Side-chain changes in a nanobody against isoprenyl transferase

This site on isoprenyl transferase posed a mixed chemical problem. It consisted largely of loops, with prolines and aromatic rings lying among charged side chains and exposed backbone. A binder had to cover the nonpolar patches without stripping water from polar groups and leaving them unpaired.

Target sequence: MAAEENSPSAGAQGRSAEAPPPLHVAVVMDGNGRWAKRRGLPRSLGHRAGVEALKRTVSAAPDLNIRWLTVFGFSTENWSRPAAEVAELMALPKRYFESDIARLEREGVRVRVIGRREGLSPELVKLVEDAQARTAHNDRFFLNIAFNYGGQADIADAARRFAEDVAAGRARPEELTEQLFASHLATADSPAPDVIIRPSGEQRLSNFLLWEAAYAELVFQDVLWPDYGAEHLKAALQVFAGRDRRYGAVVADDVLAAG

Starting nanobody (VHH): QWQLVESGGGLVQAGGSLRLSCTASGFTLSDGRNGWYRQTAGNEREWVAFISGNGVIDYADSVKGRFTISRDNAKNTVYLQMNSLKPEDTAVYYCATLGHYGGGRVTYWGQGTPVTVSS

This is the structural model for those sequences.
Amino acid sequence: MAAEENSPSAGAQGRSAEAPPPLHVAVVMDGNGRWAKRRGLPRSLGHRAGVEALKRTVSAAPDLNIRWLTVFGFSTENWSRPAAEVAELMALPKRYFESDIARLEREGVRVRVIGRREGLSPELVKLVEDAQARTAHNDRFFLNIAFNYGGQADIADAARRFAEDVAAGRARPEELTEQLFASHLATADSPAPDVIIRPSGEQRLSNFLLWEAAYAELVFQDVLWPDYGAEHLKAALQVFAGRDRRYGAVVADDVLAAG
Amino acid sequence: QWQLVESGGGLVQAGGSLRLSCTASGFTLSDGRNGWYRQTAGNEREWVAFISGNGVIDYADSVKGRFTISRDNAKNTVYLQMNSLKPEDTAVYYCATLGHYGGGRVTYWGQGTPVTVSS
């Protein structure tokens, strides 16, 4: 019989199998180009395979206690890519929504597309607005798609909105708190992410959710995005769960405070 | 000293209301997610409600529409207003914080406050 079962301090709450609160998971959808290149395929087919991976990931997420899923689809820095590639990337939201929006609506998914509308075609803007409008009443699962998004731009925009409030007399500079600032971010309607996942072997944020990442666990995986699915999402959550350590926290009853 | 202290539990008739309070000392509640859990005899602890640092709120389906979570940052206190109580709401209610350092895992638990709803 293991002595851990009788430990009073650990045993009061222990590691009981409580029903955990729902998670916010954020994912960088990276590796489409490399996936296609390894197969001798055009990059556009890698991007299409990446849309299929998004479908699988969205379908798997609720069964894994995920209630908010944020995915990074197109960054503000992607405008510097060759024009043909930019055009391919701009077509991906249409491909995704044409195949899935009706299903998402029926399944209670609320879709939000975060990022700037500037530079997007009127057709794409209407597509995005329509997807948001037809799912706005849903509350079973929240899908945020970051498209034409940059973390630095979002922070700058939030700061500008607060400065405009001050200039208009609606606020004073000393009223600014981290919470008030965060209320101006594109992600204000979601809790901060618990985990940010980046597949494809790169270990950096690439301007994704910079403010929001402050306390998120970062999980990096080697799998390329088009191969991503439920098993990889589950594995990332297991890595996240295994990192139940206190980075920067004050712990009154542990370690150096064991006395 | 670090702690979460719950109060407001007790005995109440079905259909009645209670307001639970949870005050933190030694740390700031709004730095993380705060939640309420409950445990009935012989069962695992279950999540009831949370409020995130940025004010996003969510509820378990069994209490949605009847329970309301709120937070007073100035008092470093989180509340659970429980209305239209049913006998199946009888449980020990725990305040918990999921510190911003622990991700989605509970970092601190209160000692619990019992709630009994008589039929």
């Amino acid at each position: 019989m293991a002595a851990e079962e009788n430990s009073p301090s650990a045993g009061a709450q222990g590691r009981s199998a409580e029903a955990p609160p729902p998670l916010h998971v954020a994912v960088v959808m990276d590796g489409n180009g490399r996936w296609a290149k390894r197969r001798g395929l055009p990059r556009s087919l890698g991007h299409r395979a990446g849309v299929e991976a998004l479908k699988r990931t969205v379908s798997a997420a609720p069964d894994l206690n995920i209630r908010w899923l944020t995915v990074f689809g197109f960054s503000t820095e992607n405008w510097s890519r060759p024009a043909a590639e930019v055009a391919e990337l701009m077509a991906l939201p249409k491909r995704y929504f044409e195949s899935d929006i009706a299903r998402l609506e029926r399944e209670g998914v609320r879709v939000r597309v975060i990022g700037r509308r500037e530079g997007l075609s009127p057709e794409l803007v209407k597509l995005v607005e329509d997807a948001q409008a037809r799912t706005a009443h849903n509350d079973r699962f929240f899908l945020n798609i970051a498209f034409n998004y940059g973390g630095q731009a979002d922070i700058a925009d939030a700061a500008r909105r607060f400065a405009e409030d001050v200039a208009a007399g609606r606020a004073r500079p000393e009223e600014l708190t981290e919470q008030l600032f965060a209320s101006h971010l594109a992600t204000a309607d979601s809790p901060a992410p618990d985990v940010i996942i980046r597949p494809s072997g790169e270990q950096r944020l690439s301007n994704f959710l910079l403010w929001e990442a402050a306390y998120a666990e970062l999980v990096f995986q080697d799998v390329l995005w088009p191969d991503y699915g439920a098993e990889h999402l589950k594995a990332a959550l297991q890595v996240f769960a295994g990192r139940d350590r206190r980075y920067g926290a004050v712990v009154a009853d542990d370690v150096l405070a064991a006395g | 000293q670090w702690q979460l202290v719950e109060s407001g539990g007790g005995l109440v008739q079905a259909g009645g209301s209670l307001r639970l309070s949870c005050t933190a000392s030694g740390f700031t509640l709004s730095d993380g997610r705060n939640g309420w859990y409950r445990q009935t005899a012989g069962n695992e602890r279950e999540w009831v409600a949370f409020i995130s640092g940025n004010g996003v709120i969510d509820y378990a389906d069994s209490v949605k529409g009847r329970f309301t979570i709120s937070r007073d940052n100035a008092k470093n206190t989180v509340y659970l207003q429980m209305n239209s109580l049913k006998p199946e709401d009888t449980a020990v209610y725990y305040c918990a914080t999921l510190g911003h350092y622990g991700g989605g895992r509970v970092t601190y638990w209160g000692q619990g406050t019992p709630v009994t709803v008589s039929s």

None of these binders was made or assayed, and all structures and binding outcomes were computed. Each round was compared with the parent sequence, meaning the best design up to that point. Numbering runs sequentially along each chain rather than by an antibody scheme, and residues belong to the binder unless marked as the target's.

1. Asp58Arg/Val106Ala changed a CDR2 aspartate that formed a salt bridge with target Arg67 and lay against target Trp68, along with a CDR3 valine that grazed target Glu18. Predicted binding was judged far worse than that of the parent sequence. The variant could not be placed reliably. An arginine facing another arginine was a plausible cause, though the changes were not tested separately.

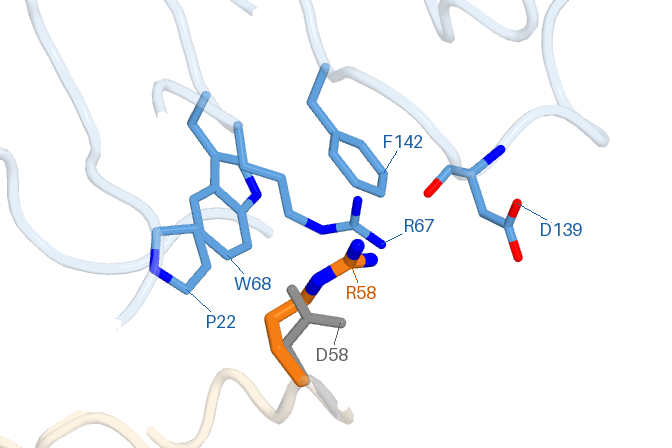
Asp58Arg laid onto the parent's pose, with the old side chain gray, the new one orange, and target residues including Arg67 and Trp68 blue. Dashes in these pictures mark polar contacts in a single prediction; a bond that most other predictions lack is treated as absent in the text.

2. Ser30Asn lengthened a CDR1 residue that hydrogen-bonded to target Gln179. Computed affinity was neither clearly raised nor lowered, and the change was not kept. Asn30 rested against the same glutamine and made a backbone hydrogen bond with it, while Leu98 left target Pro21. One polar contact seemed to have replaced another of similar worth.

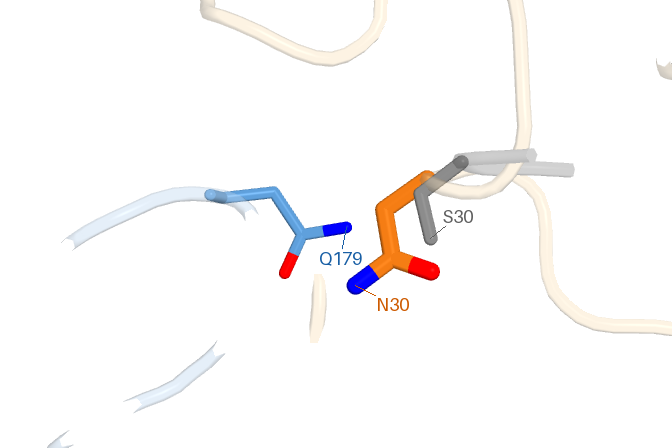
Ser30Asn beside target Gln179.

3. Gly104Lys put a long, positive side chain on a CDR3 residue whose backbone hydrogen-bonded to target Asp194. It seemed to help predicted binding and was carried forward. Lys104 found no steady partner, but the pose shifted and Arg105 gained a salt bridge with target Asp194. Arg33, Leu98 and Tyr101 lost contacts with target Pro22, Pro21 and Tyr215, respectively, so the benefit may have come indirectly, through the new charge pair.

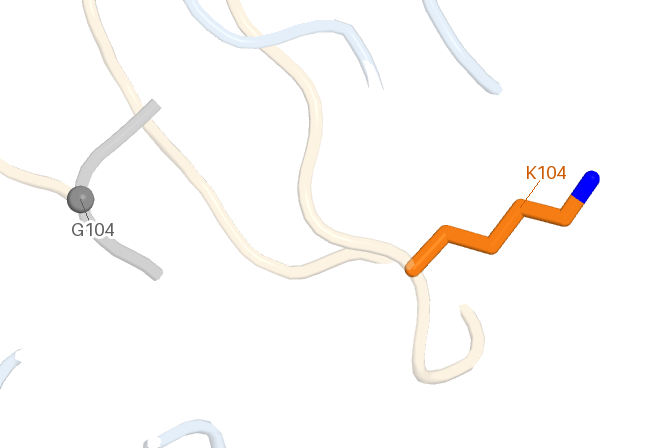
Gly104Lys, with the old binder laid onto the new pose and no target residue near enough to draw.

4. Arg33Met removed the charge from a CDR1 residue that formed a salt bridge with target Asp194. As modelled, the variant looked like a far worse binder than the parent sequence. No dependable pose emerged. Methionine kept much of arginine's length, which suggested that the acidic partner needed a positive group here.

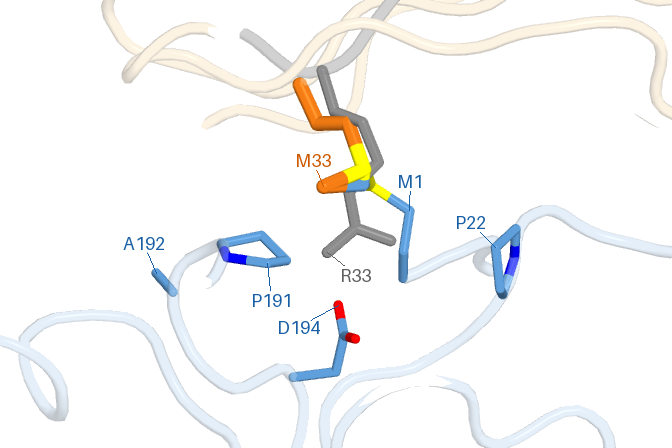
Arg33Met with target Pro22, Pro191 and Asp194.

5. Phe50Tyr added a hydroxyl to a CDR2 ring seated against target Pro22 and Trp68. The resulting binder was predicted to grip far less firmly. Its placement was uncertain, but the hydroxyl probably lacked room or a hydrogen-bond partner among those rings.

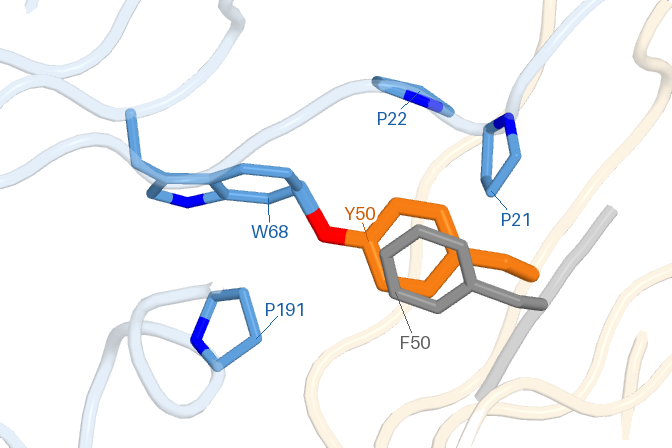
Phe50Tyr among target Pro21, Pro22, Trp68 and Pro191.

6. Thr107Met replaced a CDR3 threonine that had no consistent target contact. Computed binding was judged better, and the variant became the parent sequence. In a shifted pose, Met107 brushed target Gly248 and Val106 settled against target Val250. The longer, nonpolar side chain may have helped CDR3 lie along this stretch near the target's C-terminus.

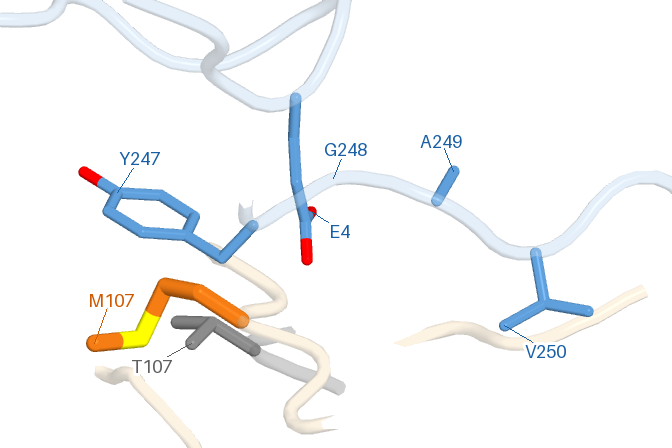
Thr107Met near target Tyr247, Gly248, Ala249 and Val250.

7. Val56Asn placed an amide where a CDR2 valine lay against target Asp189, Ser190 and Pro191. Predicted affinity was sharply lowered. The complex had no trustworthy pose, but asparagine likely cost more to bury and matched the proline ring less well than valine had.

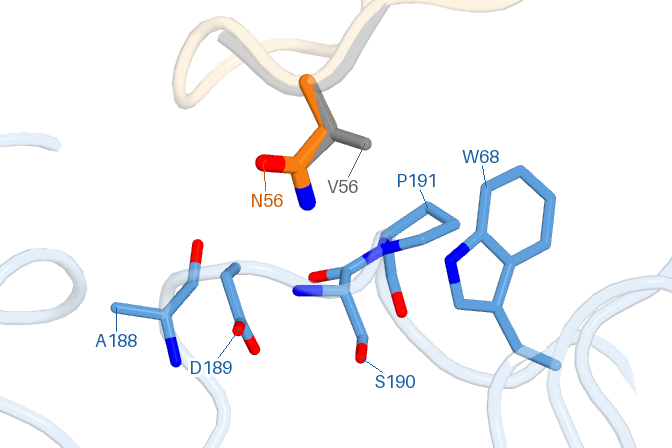
Val56Asn laid onto the parent's pose, near target Asp189, Ser190 and Pro191.

8. Met107Asn put a shorter, polar residue in place of the methionine that brushed target Gly248. It seemed to hurt predicted binding badly. Asn107 held no steady contact and Val106 came away from target Val250, although Ser30 gained a hydrogen bond to target Gln179. Methionine apparently mattered more than its light contact implied, perhaps by supporting the neighboring packing.

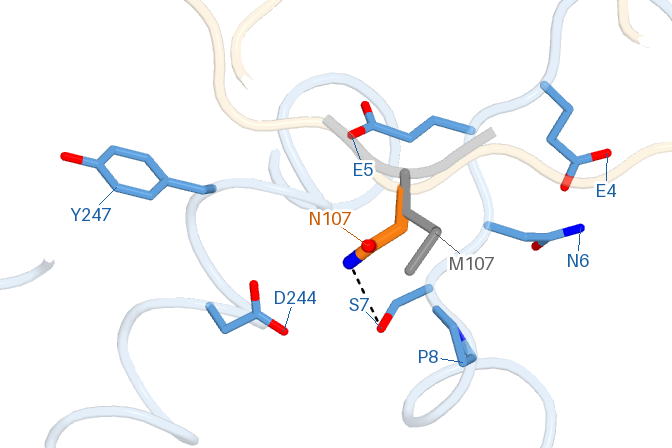
Met107Asn with target Glu4 through Pro8, Asp244 and Tyr247.

9. His100Asp/Tyr101Phe altered a CDR3 histidine resting on target Tyr215 and a tyrosine with no steady partner. The variant looked like a worse binder in the prediction. Asp100 still met target Tyr215, and Arg33 regained its hydrogen bond to the backbone of target Pro22. However, Arg105 lost a salt bridge with target Asp244, and Val106 left target Val250. Added negative charge may have disturbed the loop, though neither change was isolated.

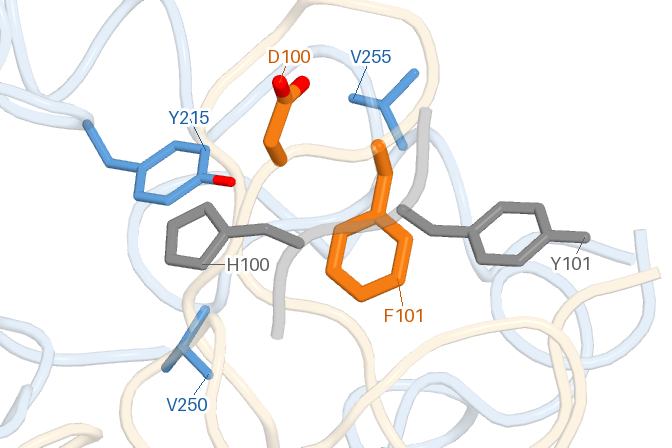
His100Asp/Tyr101Phe with target Tyr215, Val250 and Val255.

10. Val56Ile/His100Phe enlarged both the valine on target residues Asp189 to Pro191 and the histidine on target Tyr215. This binder was expected to grip less firmly than the parent sequence. Both positions kept their partners, Ile56 also reached target Trp68, and Asp58 and Arg105 gained packing. Meanwhile Tyr37 parted from target Pro21 and Val106 from target Val250, losses that may have outweighed the gains.

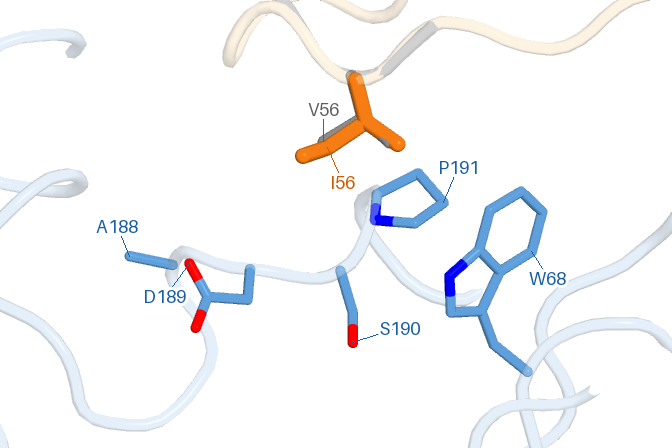
Val56Ile with target Trp68 and Ala188 through Pro191.

11. Arg105Glu/Met107Gln reversed the charge of the arginine paired with target Asp194 and Asp244, and replaced the methionine beside target Gly248. Modelled binding was judged far worse. Glu105 only skimmed target Asp244 and Tyr247, Gln107 made glancing contacts, and Val106 lost target Val250. Repulsion between acids was a likely factor, but round 8 showed that a polar residue at 107 could be costly alone.

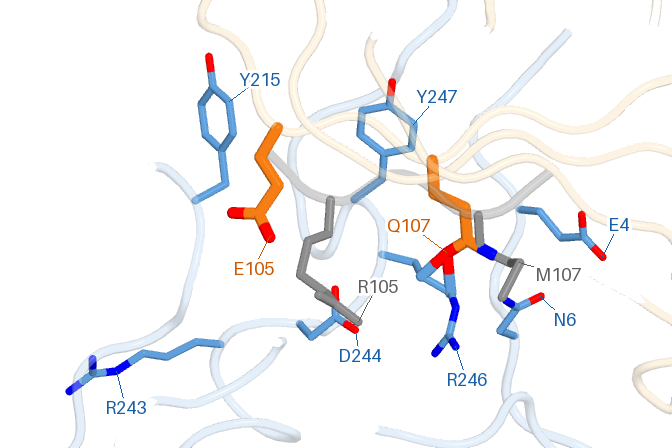
Arg105Glu/Met107Gln near target Asp244, Arg246 and Tyr247.

12. Asn54Ser/Gly55Asp changed a CDR2 asparagine that hydrogen-bonded to the backbone of target Ala188 and Ser190, plus a glycine without a stable contact. Computed affinity was greatly lowered. Ser54 only grazed those residues, and Asp55 found no partner. Serine was perhaps too short to keep the bonds, and replacing glycine may also have strained the turn.

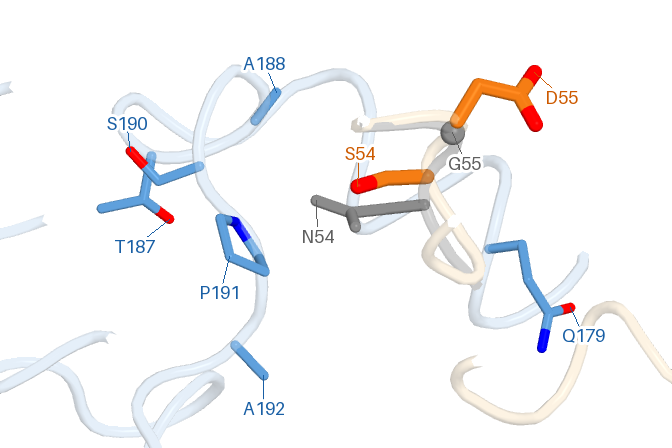
Asn54Ser/Gly55Asp near target Ala188, Ser190 and Pro191.

13. Asp58Val/Gly103Ile put branched, nonpolar residues in place of the aspartate contacting target Arg67 and Trp68 and a CDR3 glycine lightly touching target Tyr215. The pair seemed to hurt predicted binding severely. No reliable pose was found. As in round 1, losing the salt bridge offered an explanation, but bulk at 103 could have contributed.

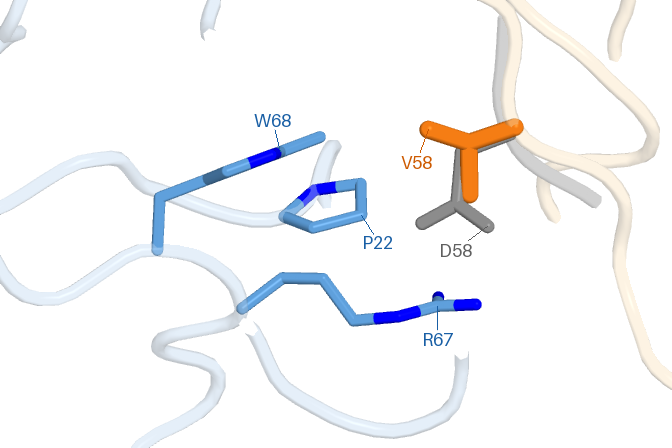
Asp58Val with target Pro22, Arg67 and Trp68.

14. Phe50Ala/Gly53Thr removed the ring lying against target Pro21, Pro22 and Trp68, and enlarged a CDR2 glycine at the edge of target Gln179. As modelled, this looked like a far worse binder. Ala50 scarcely reached target Pro21, while Thr53 still grazed the glutamine. Arg33 gained contacts with the target's prolines, but Trp47 lost its backbone hydrogen bond with target Ala19, and Val106 left target Val250. The missing ring was a likely, though unisolated, cause.

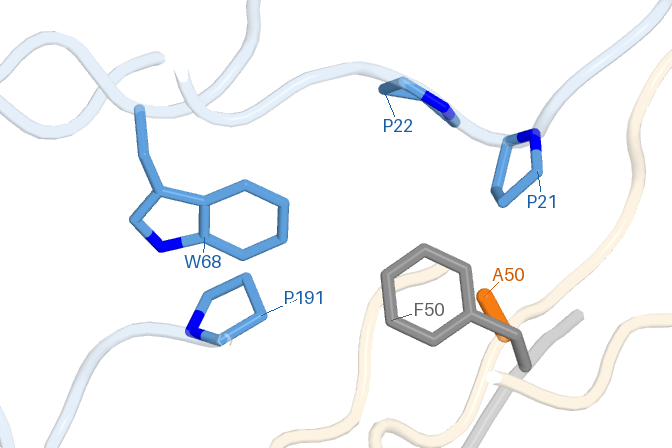
Phe50Ala among target Pro21, Pro22, Trp68 and Pro191.

15. Arg33Lys kept a positive charge on the residue paired with target Asp194. The binder was predicted to grip less firmly. Lys33 retained the salt bridge, but the pose moved and Val106 lost target Val250. The milder penalty than with methionine suggested that charge supplied part of arginine's value, with its reach or shape also contributing.

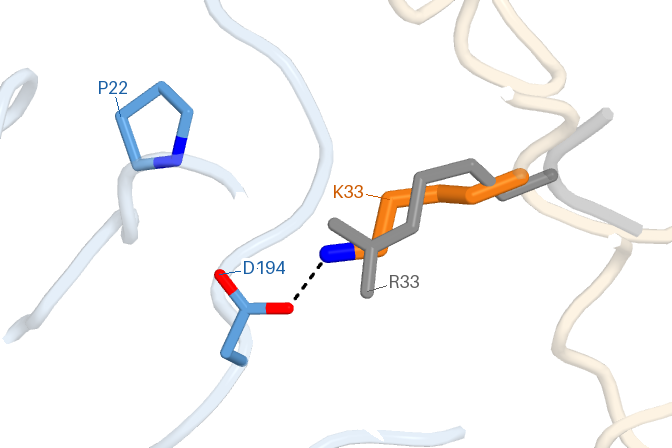
Arg33Lys with target Pro22 and Asp194.

16. Gly53Ala/Tyr101Pro changed the glycine grazing target Gln179 and the CDR3 tyrosine that lacked a steady contact. Predicted binding was judged better, and both changes were kept. The pose shifted, but Ala53 still only grazed the glutamine and Pro101 had no steady partner, so the contacts did not explain the gain. Either change might have usefully stiffened its loop.

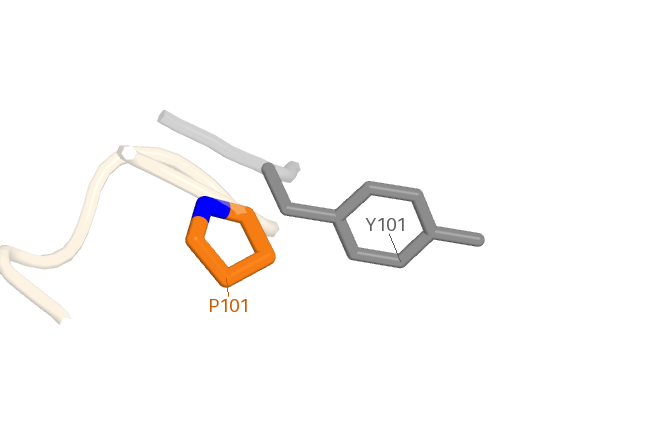
Tyr101Pro, with the old binder laid onto the new pose and no target residue near enough to draw.

The best design overall carried Gly53Ala/Tyr101Pro/Gly104Lys/Thr107Met. Its interface was modelled with confidence, and it was predicted to bind far better than the start.

Final sequence: QWQLVESGGGLVQAGGSLRLSCTASGFTLSDGRNGWYRQTAGNEREWVAFISANGVIDYADSVKGRFTISRDNAKNTVYLQMNSLKPEDTAVYYCATLGHPGGKRVMYWGQGTPVTVSS

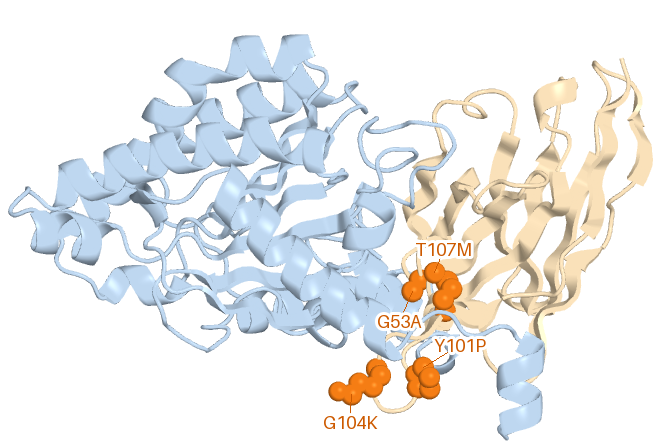
The whole final complex, with the target pale blue, the binder pale orange, and side chains that differ from the start as orange spheres.

In CDR2, the predictions favored phenylalanine at 50 against the target's prolines and Trp68, and a compact nonpolar residue at 56 against target Pro191. Paired changes also supported, less directly, asparagine at 54 for bonding to the target's backbone and aspartate at 58 opposite target Arg67. In CDR1, arginine was preferred at 33, although its salt bridge was not among the final design's contacts.

In CDR3, the predictions favored lysine at 104, which finally lay against target Tyr247, and arginine at 105, paired with target Asp194 and Asp244. They also favored methionine at 107, which joined Val106 and framework Trp109 along the nonpolar stretch around target Val250. Ala53 and Pro101 were supported only as a pair. The changes to avoid, on these predictions, were those that added polar groups at 50, 56 or 107, removed or reversed a paired charge, or drew Val106 away from target Val250.